Student: The target is a DUF6855 domain-containing protein from an unclassified Phycicoccus, and the binder is a nanobody.

Target sequence: MGAGTKDDPWTLRTPPGSGDYTMYRDDDTDPPQLVCQVGSTRLTYDARVIDDLHAWLREQGDWVPLGSADEQKPAKDGTVEAWARSEGNPLGGWYGLRKGYRGRVGMYLPPLLEELGLAEVEHQPRNNRMRAI

Starting nanobody: QVQLQESGGGLVQAGGSLRLSCAASGNLSSLNVMGWYRQAPGKEREFVASINTVGKTKYADSVKGRFTISRDNAKNTVYLQMNSLKPEDTAVYYCAVRELPGGSIGNLRFYWGQGTQVTVSS

The predicted pose of the binder on its target:
């Protein structure tokens, strides 16, 4: 259940359960960021993504597919990943914090929302979905 | 504020069973996770199990298959059924609750119970 700080981060697994990673909220930045550590790779997100994704999932009212994390291909419409890249989301598509950096929101945010008790997430080898609580 | 009250600890022989309960009183947000931690003498507190409001559970490897977490949402009460107890399960067991009032990560609250002693004799 970690506190979500640098010294006590959230310890998470990808939706299929195949990879481990950590996340913490960094309040020393403005705006606050989520710092995601996947092996040697560091990803950052605007921390508001937690609240924005949860609100959007509540508007859907049903299970939403997570989508592919393939950064070289367009995200399939109706997926969490497509929303995260969409100009229509609250940040205009840049939860990876800069233009052209996609951030793989559909891979790394769902397990955090599940850990926080905000969402249900499926854990199949592929084609996972999530829904707001 | 949320207050936590554990019960159900005690002394039991190895191979026995105990059931812990923890009732959360006060205004607990509907967006919460309830769980249990334990701390043996001279060791750090460690995660045991957690359960969210829709019944999704998580267990430490050391208790998987022996312990079962459950909850009653109407009573805001979490339970830990502990079967096949071993001397190494001896610890103070703490109820833990994490909530997100208003659904916002900025409002995150974390609560601990006072703990209940579980002693498993060989």
């Amino acid at each position: 259940m970690g506190a979500g700080t640098k010294d006590d981060p959230w310890t998470l697994r990808t939706p299929p359960g195949s990879g481990d990673y950590t996340m913490y909220r960094d309040d020393d930045t403005d705006p606050p960021q989520l710092v995601c550590q996947v092996g040697s790779t560091r990803l950052t997100y605007d921390a508001r993504v937690i609240d924005d994704l949860h609100a959007w999932l509540r508007e859907q009212g049903d299970w939403v597919p997570l989508g592919s994390a393939d950064e070289q291909k367009p995200a399939k419409d109706g997926t969490v990943e497509a929303w995260a890249r969409s100009e229509g989301n609250p940040l205009g598509g840049w939860y990876g914090l800069r233009k052209g950096y996609r951030g793989r929101v559909g891979m790394y945010l769902p397990p955090l929302l599940e850990e926080l008790g905000l969402a249900e997430v499926e854990h199949q080898p592929r084609n996972n979905r999530m829904r707001a609580i | 504020q949320v207050q936590l009250q554990e019960s159900g600890g005690g002394l039991v022989q190895a191979g026995g069973s105990l059931r812990l309960s923890c009732a959360a009183s006060g205004n607990l947000s509907s967006l919460n996770v309830m769980g249990w931690y334990r701390q043996a003498p001279g060791k750090e507190r460690e995660f045991v199990a957690s359960i969210n409001t829709v019944g999704k559970t998580k267990y430490a490897d050391s208790v998987k298959g022996r312990f079962t977490i459950s909850r009653d949402n109407a009573k805001n009460t979490v339970y830990l059924q502990m079967n096949s107890l071993k001397p190494e399960d001896t610890a103070v067991y703490y109820c833990a609750v994490r909530e997100l009032p208003g659904g916002s990560i900025g409002n995150l609250r974390f609560y601990w119970g006072q703990g209940t002693q579980v002693t498993v004799s060989s």

Tutor: Every structure here is computed, and each mutation's effect is inferred from a predicted interface rather than measured.

Student: Numbering sequentially along each chain, what does I105S do in the nanobody's CDR3?

Tutor: Predicted affinity falls sharply. I105 rests against the target's I50 and L116, and its backbone hydrogen-bonds to D51. The mutant cannot be placed reliably, probably because small, polar serine leaves that greasy patch uncovered.

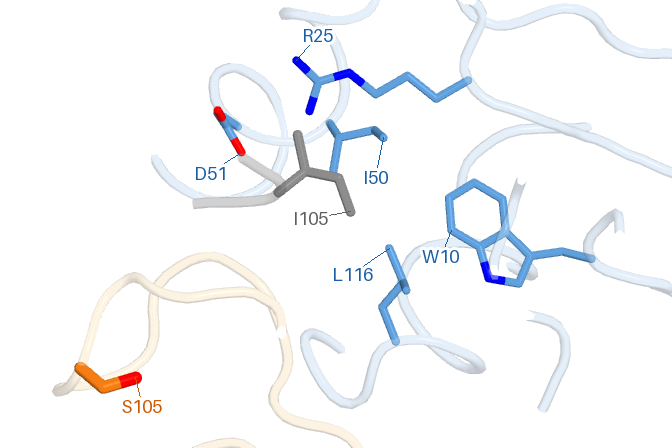
I105S laid onto the earlier pose near the target's I50, D51 and L116, with the old side chain gray, the new orange and target residues blue. Dashes in these pictures mark polar contacts in a single prediction; the discussion ignores those that don't recur across predictions.

Student: And R98P with G106S, both in CDR3?

Tutor: Computed binding drops steeply, leaving no dependable pose. R98 forms a salt bridge with the target's E115, hydrogen-bonds to the backbone of M1 and E115, and lies against M1 and L116. Proline lacks its charge and reach, making it a likelier culprit than the change at G106, which only grazes the target's R25.

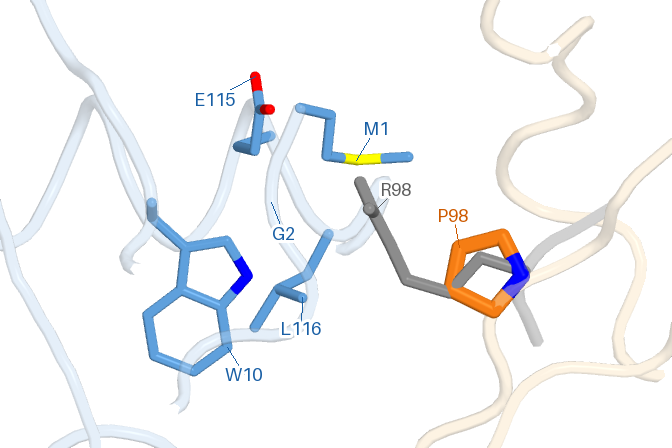
R98P, with the target's M1, E115 and L116.

Student: What about L100G and F110W in the same loop?

Tutor: The modelled interface deteriorates badly, and the binder's position becomes uncertain. L100 covers the target's L116 and L118, and F110 touches its M1. Glycine removes a hydrophobic side chain while tryptophan adds bulk, and either could be responsible.

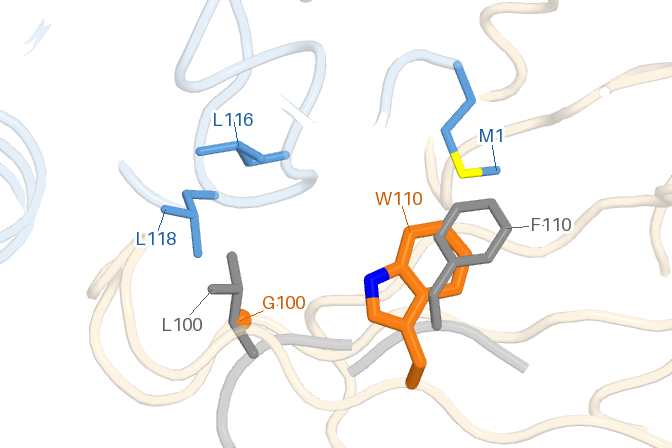
L100G and F110W, with the target's M1, L116 and L118.

Student: How about K56Y in CDR2 with G106D?

Tutor: Predicted affinity rises, and this mutant becomes the running best. Where K56 hardly reaches the target's E114 and H123, tyrosine settles against E114. D106 gains a salt bridge to the target's R25, though it also approaches the like-charged D51. Either new contact could account for the gain.

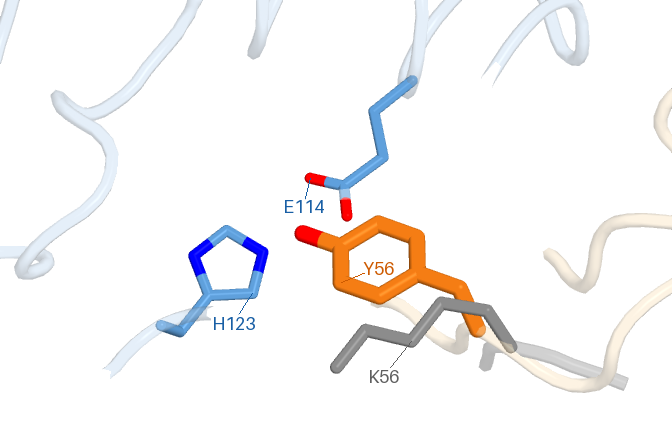
K56Y, with the target's E114 and H123.

Student: From there, what follows from V54I in CDR2 plus I105R?

Tutor: The pair is predicted to impair binding severely, with no trustworthy pose. V54 sits against the target's E120 and I133, and isoleucine is only a little larger. I suspect the arginine more, since it brings charge to the hydrophobic patch of target residues W10, I50 and L116.

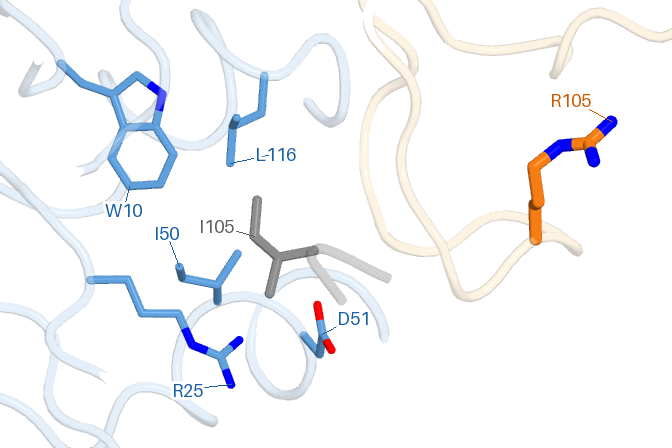
I105R laid onto the earlier pose, near the target's W10, I50 and L116.

Student: What about L31I in CDR1 with Y56V?

Tutor: Computed binding goes down. Residue 31 moves from the target's I133 to G117 and L118, while V56 still meets E114, with a smaller side chain. The binder's A96 picks up contact with the target's M1 as R98 stops packing there. The two mutations' effects cannot be separated.

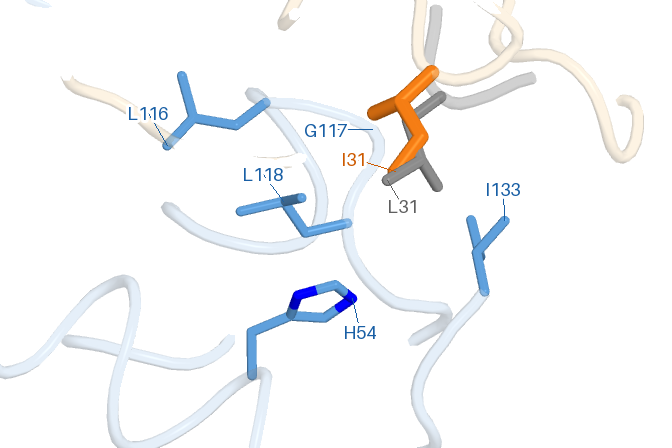
L31I, with the target's G117, L118 and I133.

Student: And V54S together with F110Y?

Tutor: Predicted affinity falls a long way. S54 keeps the target's E120 but loses I133. Y110 trades packing on the target's M1 for a hydrogen bond to G2's backbone, and the binder's F47 also leaves M1. The lost nonpolar contacts may outweigh that bond and Y56's new contact with the target's H123.

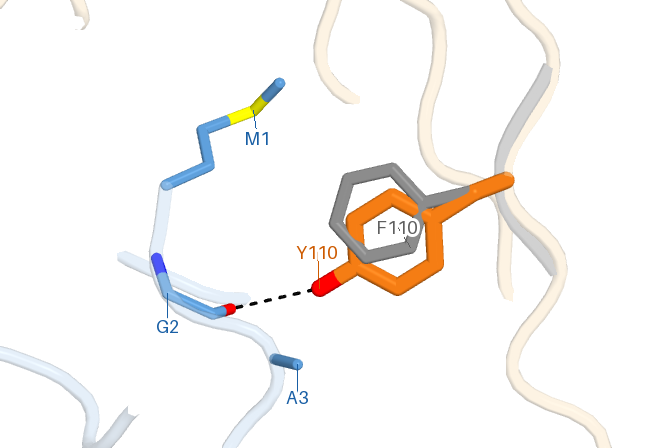
F110Y, with the target's M1, G2 and A3.

Student: What happens with S50D in CDR2 and G103V in CDR3?

Tutor: The modelled interface deteriorates drastically, and no clear pose emerges. S50 touches the target's M1, so aspartate would put charge beside a nonpolar side chain. G103 skims the target's D51, H54 and L118, where valine might crowd the loop.

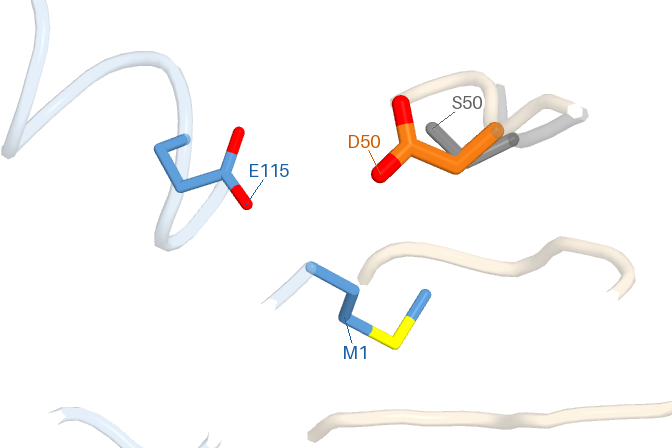
S50D, with the target's M1 and E115.

Student: And L31T with G103I?

Tutor: These are predicted to impair binding. T31 swaps the target's I133 for L118, I103 leans on its H54, and the binder's Y56 reaches H123. The new contacts don't explain the decline, though losing I133 or glycine's flexibility might.

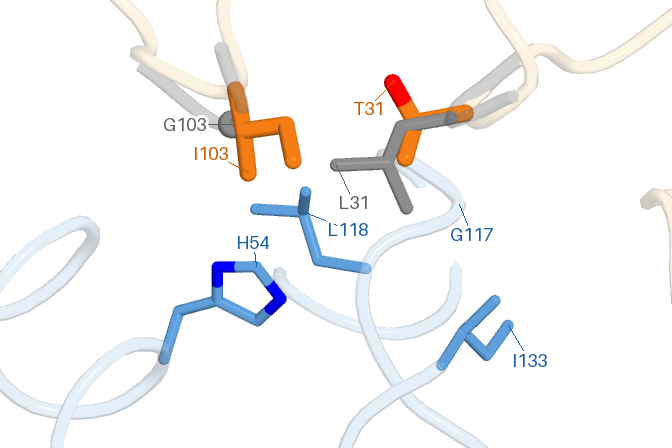
L31T and G103I, with the target's H54, L118 and I133.

Student: What does L108M do alone in CDR3?

Tutor: The modelled interface improves, so M108 joins Y56 and D106 in the running best. Leucine brushes the target's L116, methionine instead brushes A3, and the binder's F47 loses contact with M1. These contacts offer no clear reason for the gain.

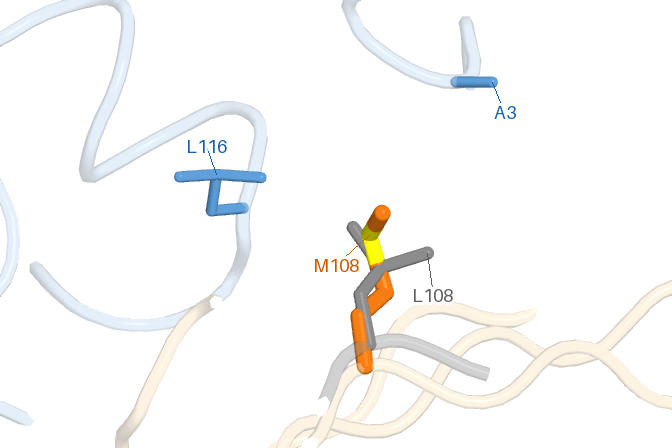
L108M, with the target's A3 and L116.

Student: And L100F on that background?

Tutor: Computed binding goes down sharply. L100 now rests on the target's L118, and phenylalanine reaches L116 too. The binder's F47, K58 and R98 gain contacts, but its framework residue Y37 loses a hydrogen bond to the target's M1 backbone. The ring may be too bulky, shifting how the nanobody sits.

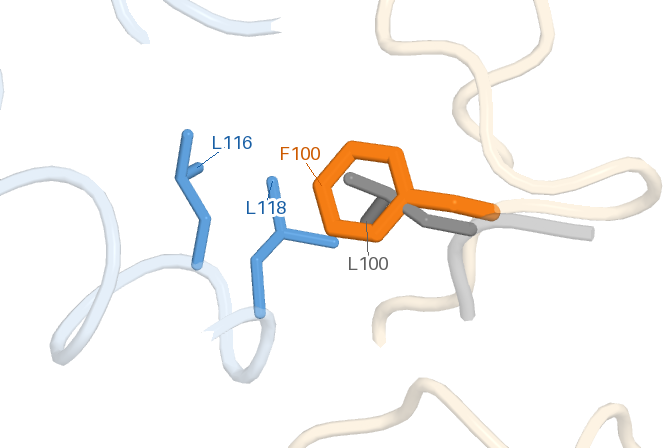
L100F, with the target's L116 and L118.

Student: What about D106Y with M108W?

Tutor: There is a large fall in predicted affinity. Y106 gives up the salt bridge to the target's R25 for glancing contacts. W108 meets the target's W10, which the binder's I105 leaves. R98's salt bridge to E115 and Y37's bond to M1 also vanish. The added packing apparently cannot replace those polar links.

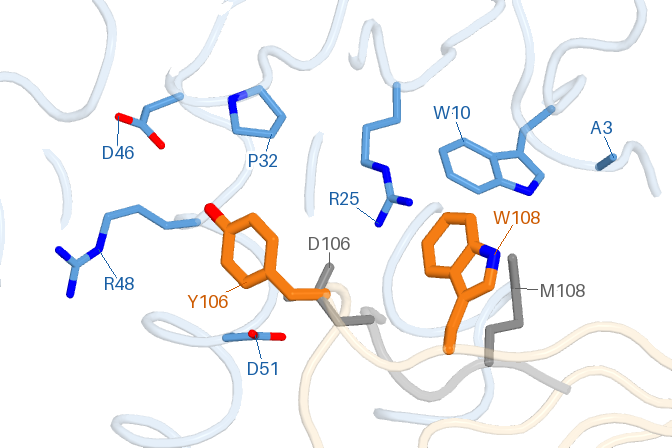
D106Y and M108W, with the target's W10, R25 and D51.

Student: How does K58L in CDR2 fare with R98G?

Tutor: Computed binding plunges, and the pose is unresolved. K58 and R98 each form a salt bridge with the target's E115, and they hydrogen-bond to its backbone, K58 at T11 and R98 at G2 and E115. Removing both positive charges probably leaves E115 without a partner.

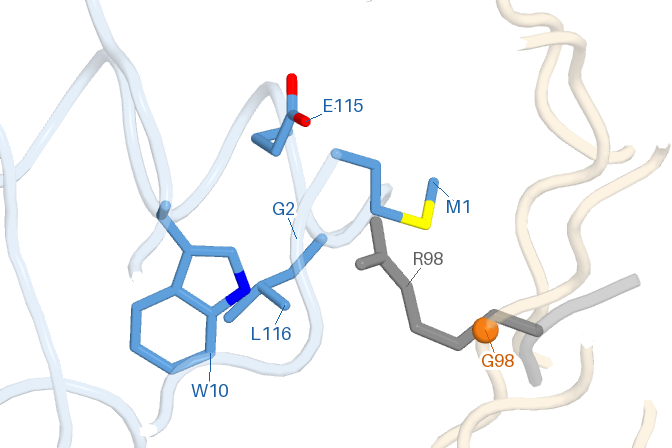
R98G, with the target's M1, G2, E115 and L116.

Student: And G103F with F110L?

Tutor: The modelled interface deteriorates greatly. F103 lies against the target's H54 and R58, while residue 110 goes from packing on A3 to scarcely reaching M1. The binder's Y56 and L100 also gain contacts. Every replacement so far at 103 or 110 accompanies a decline, but always beside another mutation, so blame stays uncertain.

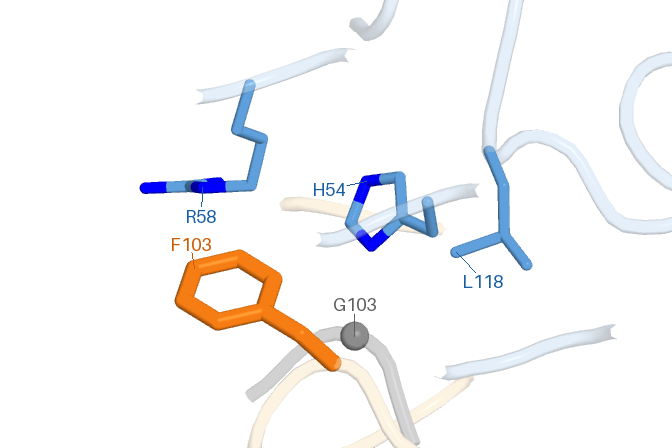
G103F, with the target's H54, R58 and L118.

Student: What about L31Y with S104L in CDR3?

Tutor: Together they are predicted to improve binding, and both enter the running best. Y31 leaves the target's I133 for H54 and L118, and L104 packs against D51 where serine made a hydrogen bond. The binder's I105 regains I50, R98 packs on E115, and D106 no longer sits close to D51. Broader packing and less repulsion may both help. Since I31 and T31 also leave I133, that loss need not be costly in itself.

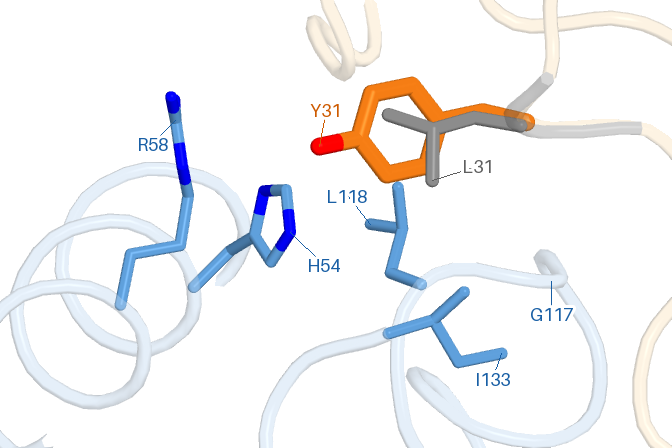
L31Y, with the target's H54, L118 and I133.

Student: And L100I with R109K, both in CDR3?

Tutor: Predicted affinity is essentially unchanged, so the running best stands. I100 keeps the target's L118 and adds L116, while the binder's M108 reaches W10. Neither side chain at 109 contacts the target consistently. Phenylalanine touches the same two leucines and fares far worse, suggesting that size and shape matter at 100.

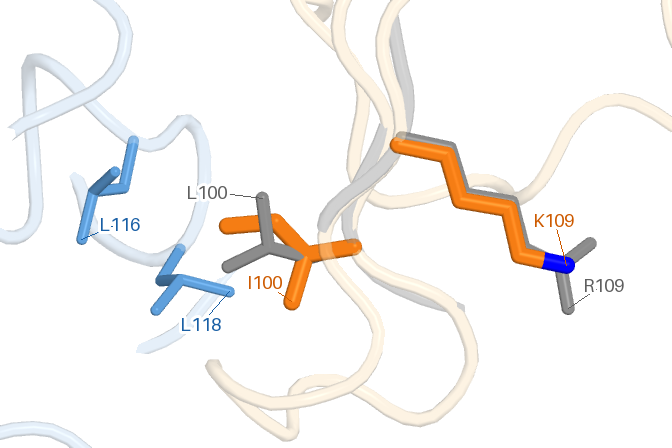
L100I and R109K, with the target's L116 and L118.

Student: Which design is best overall?

Tutor: The one carrying L31Y, K56Y, S104L, G106D and L108M. Its interface is confidently modelled, and its predicted affinity is far above the start's.

Final nanobody: QVQLQESGGGLVQAGGSLRLSCAASGNLSSYNVMGWYRQAPGKEREFVASINTVGYTKYADSVKGRFTISRDNAKNTVYLQMNSLKPEDTAVYYCAVRELPGGLIDNMRFYWGQGTQVTVSS

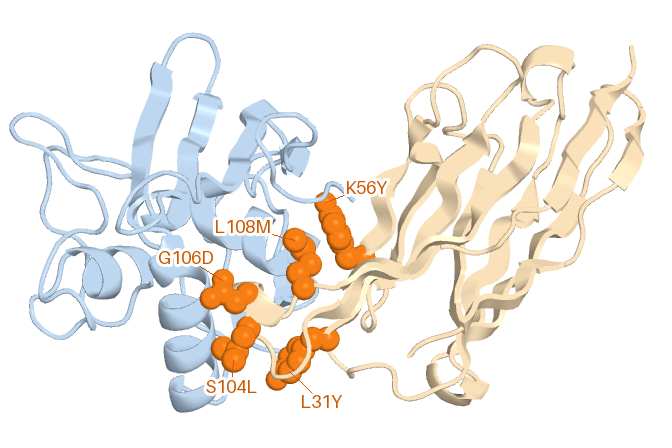
The final complex, with the target pale blue, the binder pale orange and side chains that differ from the start as orange spheres.

Student: So what does this target want from a binder?

Tutor: The predictions favor positive side chains at binder positions 58 and 98, paired with the target's E115, and an acid at 106 facing R25. They favor medium-sized aliphatic residues on its hydrophobic surface: isoleucine at 105 against W10, I50 and L116, leucine or isoleucine at 100 against L118, and valine at 54 against I133.

The target's N-terminus is held by the binder's V33, Y37, S50 and R98 around M1, with M108 and F110 at A3. Tyrosines at 31 and 56 suit the target's H54 and E114 respectively, and leucine at 104 fits against D51, though each arrives with a partner mutation.

The clearest things to avoid are serine at 105 and phenylalanine at 100. With less certainty, because the evidence comes from pairs, the predictions also disfavor charge at 50 or 105, removing the salt bridges, enlarging G103 and replacing F110.